The target is the DNA-binding transcriptional regulator ModE from the PVC group, possibly a single domain of it: MKLHVRIALATARDEEFCGAGVLELLAGIARHGSIQQAARDMGLSYVKALRILNQTEKELGLALLERRKGGAQRGSTALTPTARRFVRDFTRLRATIQKSAQQAFRPFQRVYERKKETR

The starting binder was a nanobody: QVQLQESGGGLEQPGGSLRLSCATSGVIGDIYSMGWYRQAPGKQRELVATFNNEGKIKYADFVEGRFTISRDNAKNTVYLQMNGLRPEDTAVYYCHAVVIHDDDSGFDAYWGQGTQVTVSS

This is the structural model for those sequences.
């Protein structure tokens, strides 16, 4: 038995806009310097990836991406400094919640996890 | 300064096995994810396998259960066990990591130099 905890930021109307998927997409952009390649890793279309990014920017009031100036990777995409801090802080928030949830789950798991045949 | 160092590449026969290793150094903070990509000549770099800090593992469809990603928690080392090798697995294999930093860098990605895997036909 495992506890699965899903963590996402939502609007006041309960519309989720930033969770594990947005983190994965931003990690992929940091990895590749490309929205298209990050989307490919996730099995998303480029258009869907843009919609996700635009919605997240709107709800946070933060610019997430910037174009790299010149050099060997000219025209590549990077996370803004603000986006990098947001991703760090959100990842740490998620880690804190996961740790607390797993600790709370242990006494529940001990009672309800199958250990042997019922008698 | 974060550095990634791959090893374990080489020449193998179809059906053979290789074990790739990626050692990390210079990490101050936490690792968000690590994994393996590959690039064959004339192709784009493609995902092979990754894991993240919440225990999610992802394999590309072409892996078909032949490769296994694992880590040594004590040494910040990631492995790729490659079994059932095929000629189409011939590529440069790159280790990558996404690292969370305490400073204004915040969140950054790093690549190794790559290790060549060649599977003869």

Residues are numbered sequentially along each chain, without an antibody numbering scheme. All structures and outcomes here were computed, and none was measured.

The site was largely helical and rich in arginine. One stretch of the target presented Ala27, Ala30, Arg31 and His32, with Asp41 nearby, and another ran from Arg84 to Gln98. The binder's CDR3 spanned both, CDR2 reached target Glu24 and Arg94, and framework residues Tyr37 and Trp111 lay against target Arg31 and His32.

## Design 1: Tyr32→Phe

Tyr32→Phe, in CDR1, left predicted affinity essentially unchanged. Tyrosine had rested on target Ala27 and Thr91, and phenylalanine kept both contacts while adding Leu23. The hydroxyl seemed dispensable, and the starting design remained the current lead.

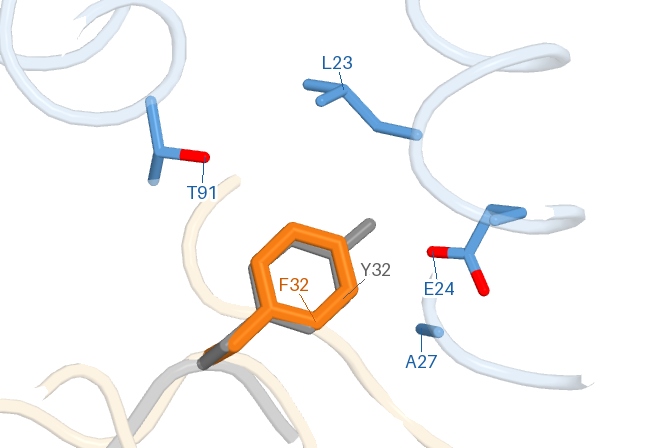
Tyr32→Phe beside target Leu23, Glu24, Ala27 and Thr91, with the old side chain gray, the new one orange and target residues blue. Dashes in these pictures mark polar contacts in a single prediction; the text counts only contacts that most of the models share.

## Design 2: Ala109→Phe

With Ala109→Phe in CDR3, predicted affinity fell. Both side chains lay against target Ala30 and Arg31, but binder Tyr32 lost target Ala27 and binder Tyr37 lost target Asp41. New contacts elsewhere, including a salt bridge from binder Asp30 to target Arg92, did not compensate. The ring probably shifted the fit.

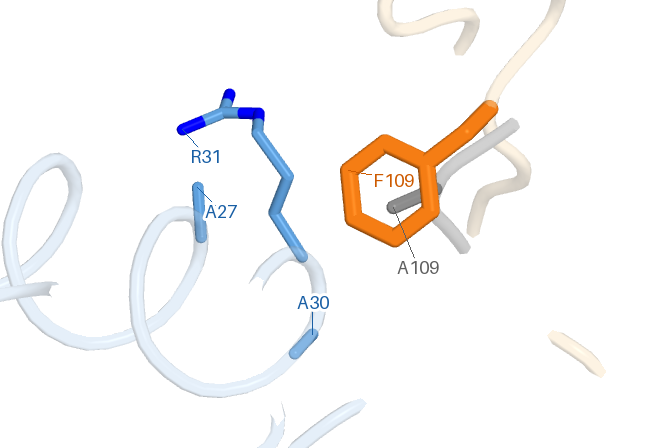
Ala109→Phe with target Ala27, Ala30 and Arg31.

## Design 3: Asp102→Asn

Asp102→Asn, in CDR3, made no real difference to predicted binding. Aspartate had formed a salt bridge with target Arg92 and a hydrogen bond from its backbone to Arg88. Asparagine kept only a hydrogen bond to Arg92, which apparently sufficed.

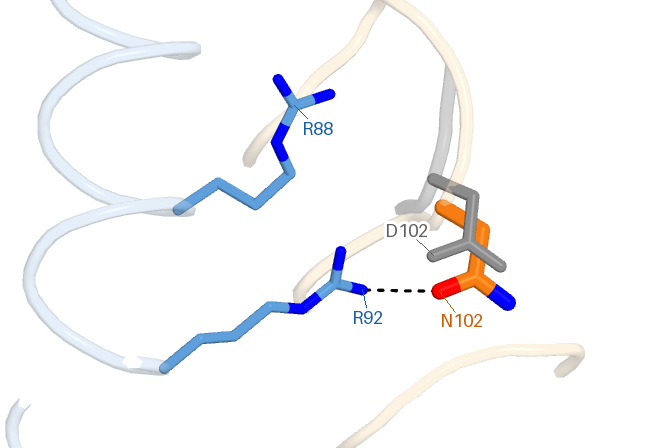
Asp102→Asn near target Arg88 and Arg92.

## Design 4: Asp102→Ser

Asp102→Ser was predicted to impair binding. The shorter serine only grazed target Arg92 and lost the backbone bond to Arg88, although binder Asp104 gained a salt bridge with Arg88. Taken with asparagine, this suggested that reaching Arg92 with a polar group mattered more than charge.

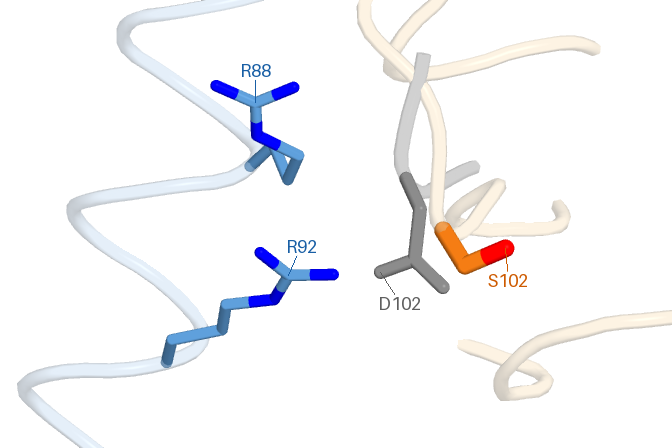
Asp102→Ser near target Arg88 and Arg92.

## Design 5: Phe107→Arg

Predicted affinity was far lower with Phe107→Arg in CDR3. Phenylalanine had nestled against target Ala27, Arg84 and Val87. The variant could not be placed reliably, so its contacts are unknown, but a positive charge would plausibly be unwelcome on a nonpolar patch bordered by arginines.

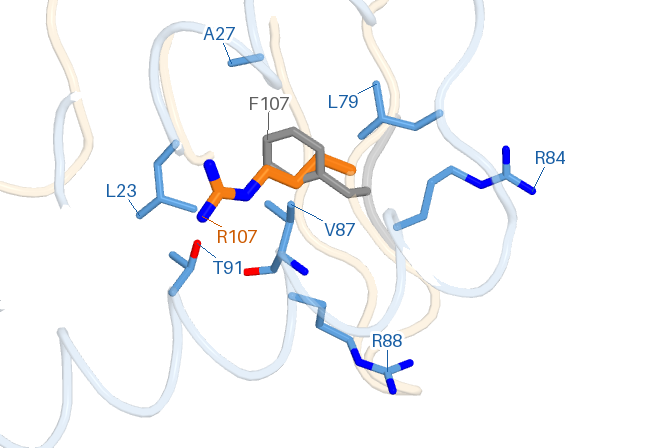
Phe107→Arg laid onto the earlier design's pose, among target residues including Ala27, Leu79, Arg84 and Val87.

## Design 6: Ala109→Tyr

The Ala109→Tyr variant was predicted to bind much more weakly. Tyrosine still touched target Ala30 and Arg31, but binder Tyr32 and Phe107 both left target Ala27, and binder Trp111 lost its hydrogen bond to the Arg31 backbone. Both aromatics tried here had cost other residues their contacts, which pointed to limited room.

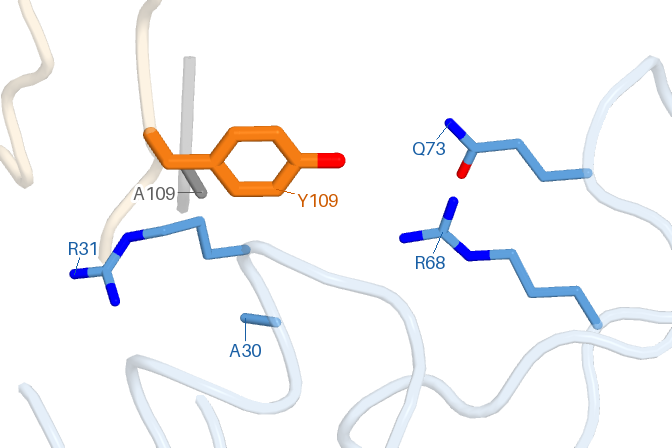
Ala109→Tyr with target Ala30, Arg31, Arg68 and Gln73.

## Design 7: Ile100→Leu

Ile100→Leu, in CDR3, raised predicted affinity and became the current lead. Leucine lay on target Arg88 and Thr91 just as isoleucine had, so the contact changes were elsewhere. Binder Asp30 gained a salt bridge with target Arg92, the backbone of binder His101 bonded to target Arg88, and binder Phe107 took over target Ala30 from Ala109. Moving the side-chain branch away from the backbone may have let the loop settle better.

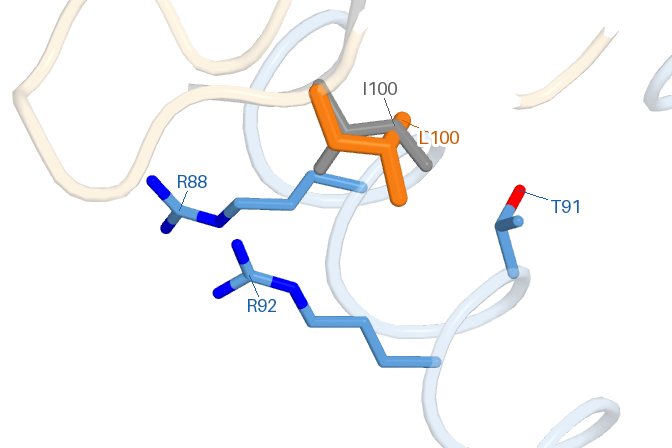
Ile100→Leu against target Arg88, Thr91 and Arg92.

## Design 8: Ser33→Asp

Predicted affinity held steady with Ser33→Asp in CDR1, and the edit was not kept. Serine had only brushed target Arg31 in the current lead, whereas aspartate formed a salt bridge with it. The cost of stripping water from the charges may have offset the pairing.

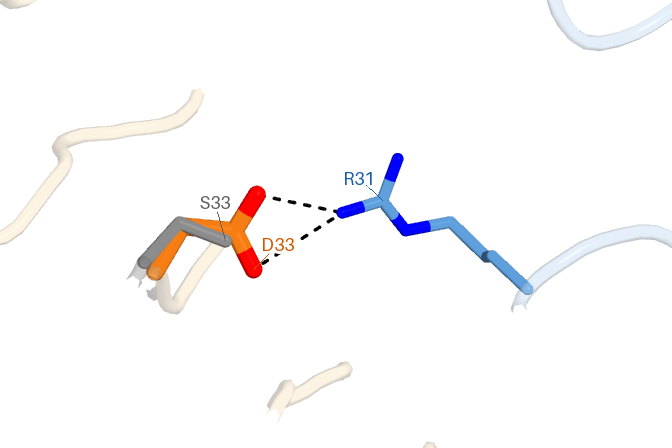
Ser33→Asp next to target Arg31.

## Design 9: Glu54→Tyr

Glu54→Tyr, in CDR2, lowered predicted affinity sharply. Glutamate had lain against target Arg94 and Gln98, with a salt bridge to the first and a hydrogen bond to the second. Tyrosine merely leaned on Gln98, and binder Ser105 lost its backbone bond to target Arg84. Losing glutamate's polar pairings was the likely cause.

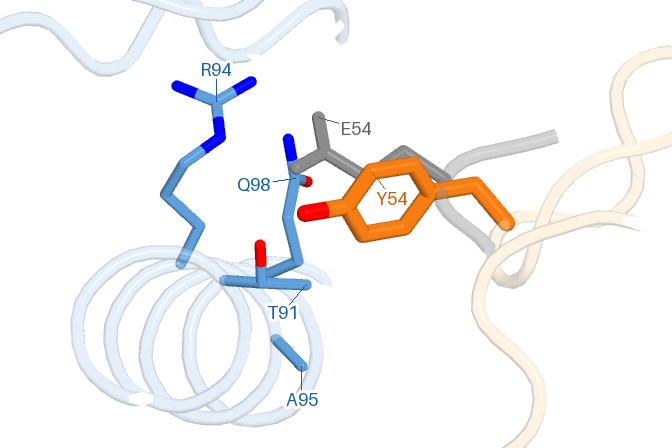
Glu54→Tyr with target Thr91, Arg94, Ala95 and Gln98.

## Design 10: Asp104→Tyr

Asp104→Tyr, in CDR3, was far inferior by the score. Aspartate had hardly reached target Arg85, while tyrosine packed against it, and binder Ala109 regained target Ala30. These contacts do not explain the drop, though the bulky ring may have suited the loop poorly.

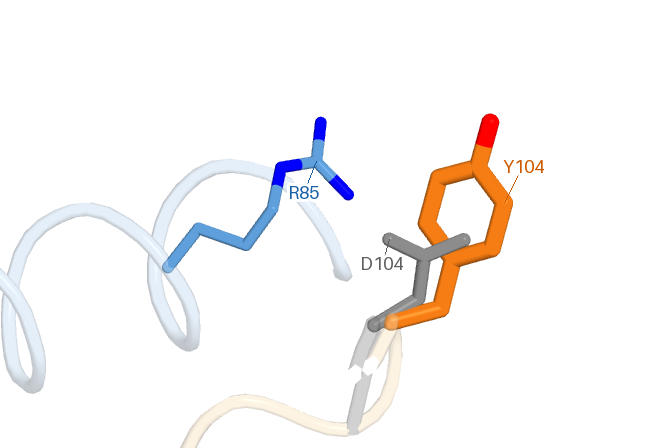
Asp104→Tyr beside target Arg85.

## Design 11: Glu54→Lys

Predicted affinity fell steeply with Glu54→Lys. Where glutamate had paired with target Arg94, lysine brought a like charge close to it. Binder Lys58 also lost its salt bridge to target Glu24, and binder Tyr32 and Tyr37 lost packing contacts. Since neutral tyrosine had fared badly too, the missing acid probably mattered in addition to any repulsion.

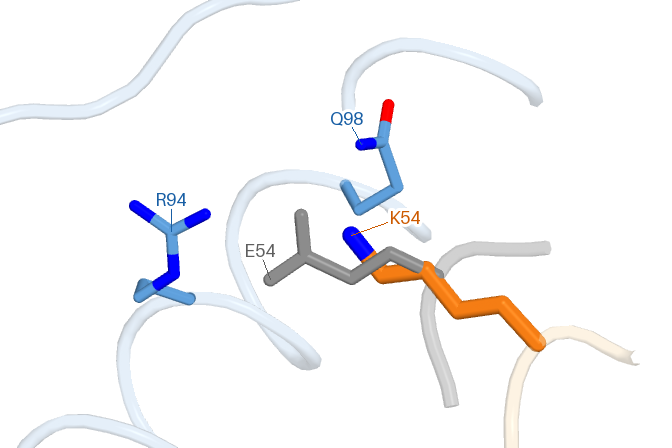
Glu54→Lys facing target Arg94 and Gln98.

## Design 12: Phe107→Met

Phe107→Met was predicted to improve binding, and it joined Leu100 in the current lead. Methionine covered the same target residues as phenylalanine now did, Ala30, Leu79, Arg84 and Val87, though without the backbone bond to Arg84. Binder Tyr37 gained a hydrogen bond to target His32, binder Val98 packed on target Ala27, and the backbone of binder Asp104 bonded to target Arg85. A flexible, uncharged chain may have filled the patch while letting other residues seat more closely.

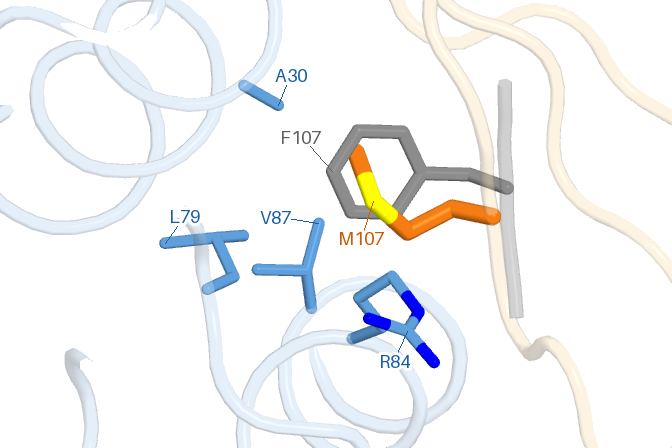
Phe107→Met among target Ala30, Leu79, Arg84 and Val87.

## Design 13: Asp104→Asn

Asp104→Asn had little effect on predicted affinity and was not carried forward. Both residues bonded to target Arg85 through their backbone. Charge therefore seemed unnecessary here, and the earlier penalty for tyrosine more likely reflected size or shape.

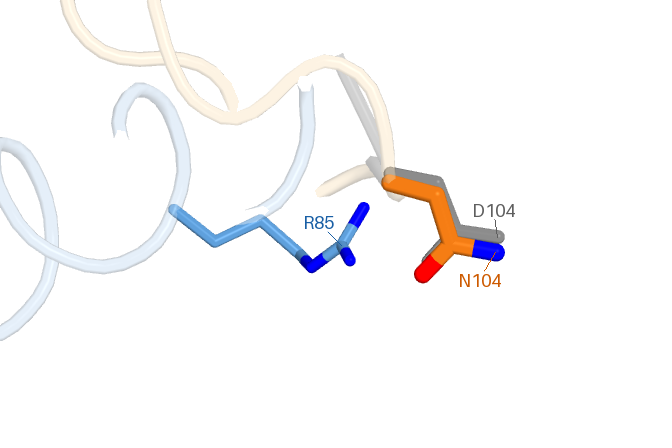
Asp104→Asn beside target Arg85.

## Design 14: His101→Trp

With His101→Trp in CDR3, predicted binding stayed about level, leaving the current lead in place. The backbone bond to target Arg88 persisted, although binder Tyr37 lost its hydrogen bond to target His32. Neither side chain engaged the target, which probably explains the tolerance.

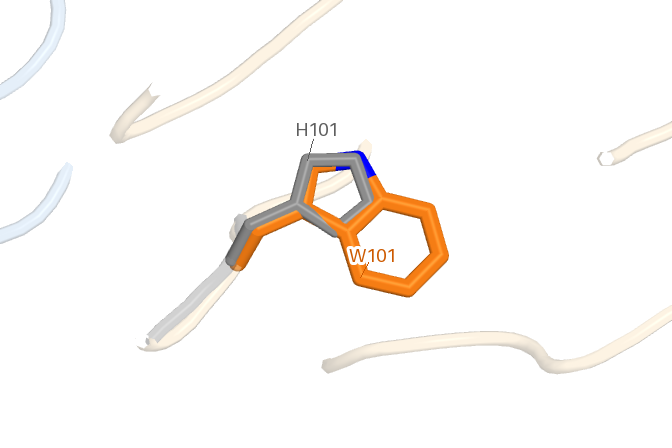
His101→Trp, with no target residue close enough to be drawn.

## Design 15: Val98→Ala

Val98→Ala, in CDR3, was comparable by the score and was not kept. Valine had touched target Ala27, whereas alanine made no lasting contact. Binder Met107 traded its packing on target Leu79 and Arg84 for a backbone-to-backbone bond with Arg84, and binder Leu100 reached target Arg92. The gains and losses may have balanced.

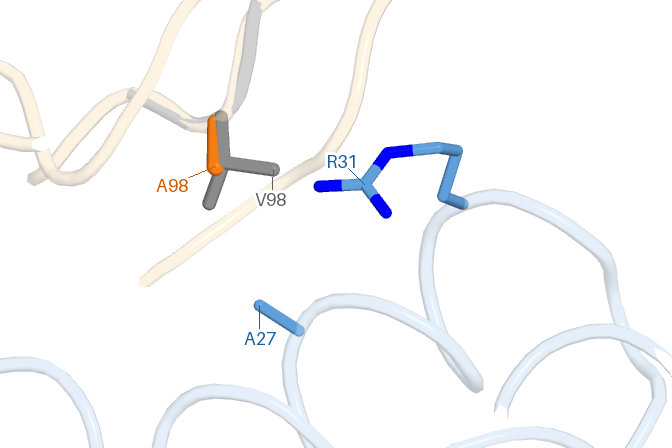
Val98→Ala near target Ala27 and Arg31.

## Design 16: Ser105→Gly

Ser105→Gly, in CDR3, left predicted affinity much where it was, so the current lead stood. Serine had scarcely touched target Arg84, while glycine bonded to it through the backbone. The serine side chain apparently contributed little.

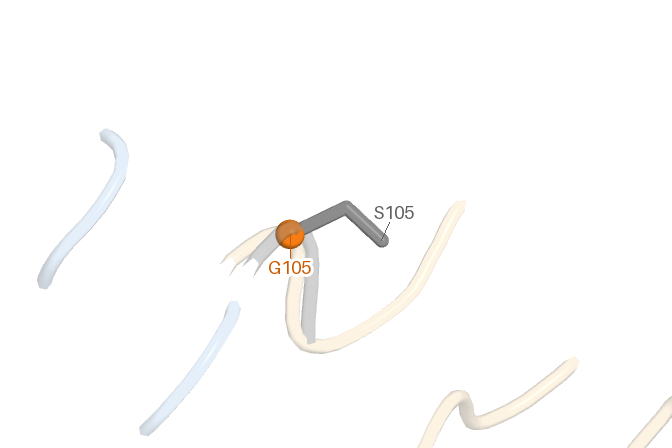
Ser105→Gly, with no target residue close enough to be drawn.

## The final design

The best design carried Ile100→Leu + Phe107→Met. It had a confidently modelled interface and was predicted to bind far more tightly than the start.

Its sequence was: QVQLQESGGGLEQPGGSLRLSCATSGVIGDIYSMGWYRQAPGKQRELVATFNNEGKIKYADFVEGRFTISRDNAKNTVYLQMNGLRPEDTAVYYCHAVVLHDDDSGMDAYWGQGTQVTVSS

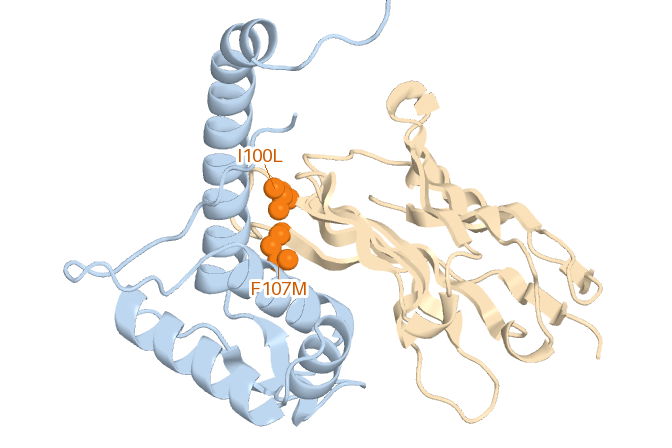
The whole final complex, with the target pale blue, the binder pale orange and the side chains that differ from the start as orange spheres.

## What the target wants

The predictions favor a CDR3 with well-fitted nonpolar side chains: leucine at binder position 100 against target Arg88 and Thr91, and methionine at 107 against target Ala30, Leu79, Arg84 and Val87. Position 109 did best as a small alanine.

Among polar contacts, they favor glutamate at binder 54 opposite target Arg94, aspartate or asparagine at 102 reaching target Arg92, and either of those two at 104. The backbone of binder residues 101 to 104 bonded to target Arg88 and Arg85. Binder Tyr37, His96 and Trp111 surrounded target Arg31, and binder Lys56 and Lys58 paired with target Glu24, but these were never edited, so their importance is untested. Positions 32, 33, 98, 101 and 105 each tolerated the one substitution tried.

The predictions argue against a positive charge at 54 or 107, tyrosine at 54 or 104, aromatic bulk at 109, and serine at 102. Although this surface is rich in arginine, an added salt bridge did not guarantee higher predicted affinity, and both gains came from reshaping side chains that were already hydrophobic.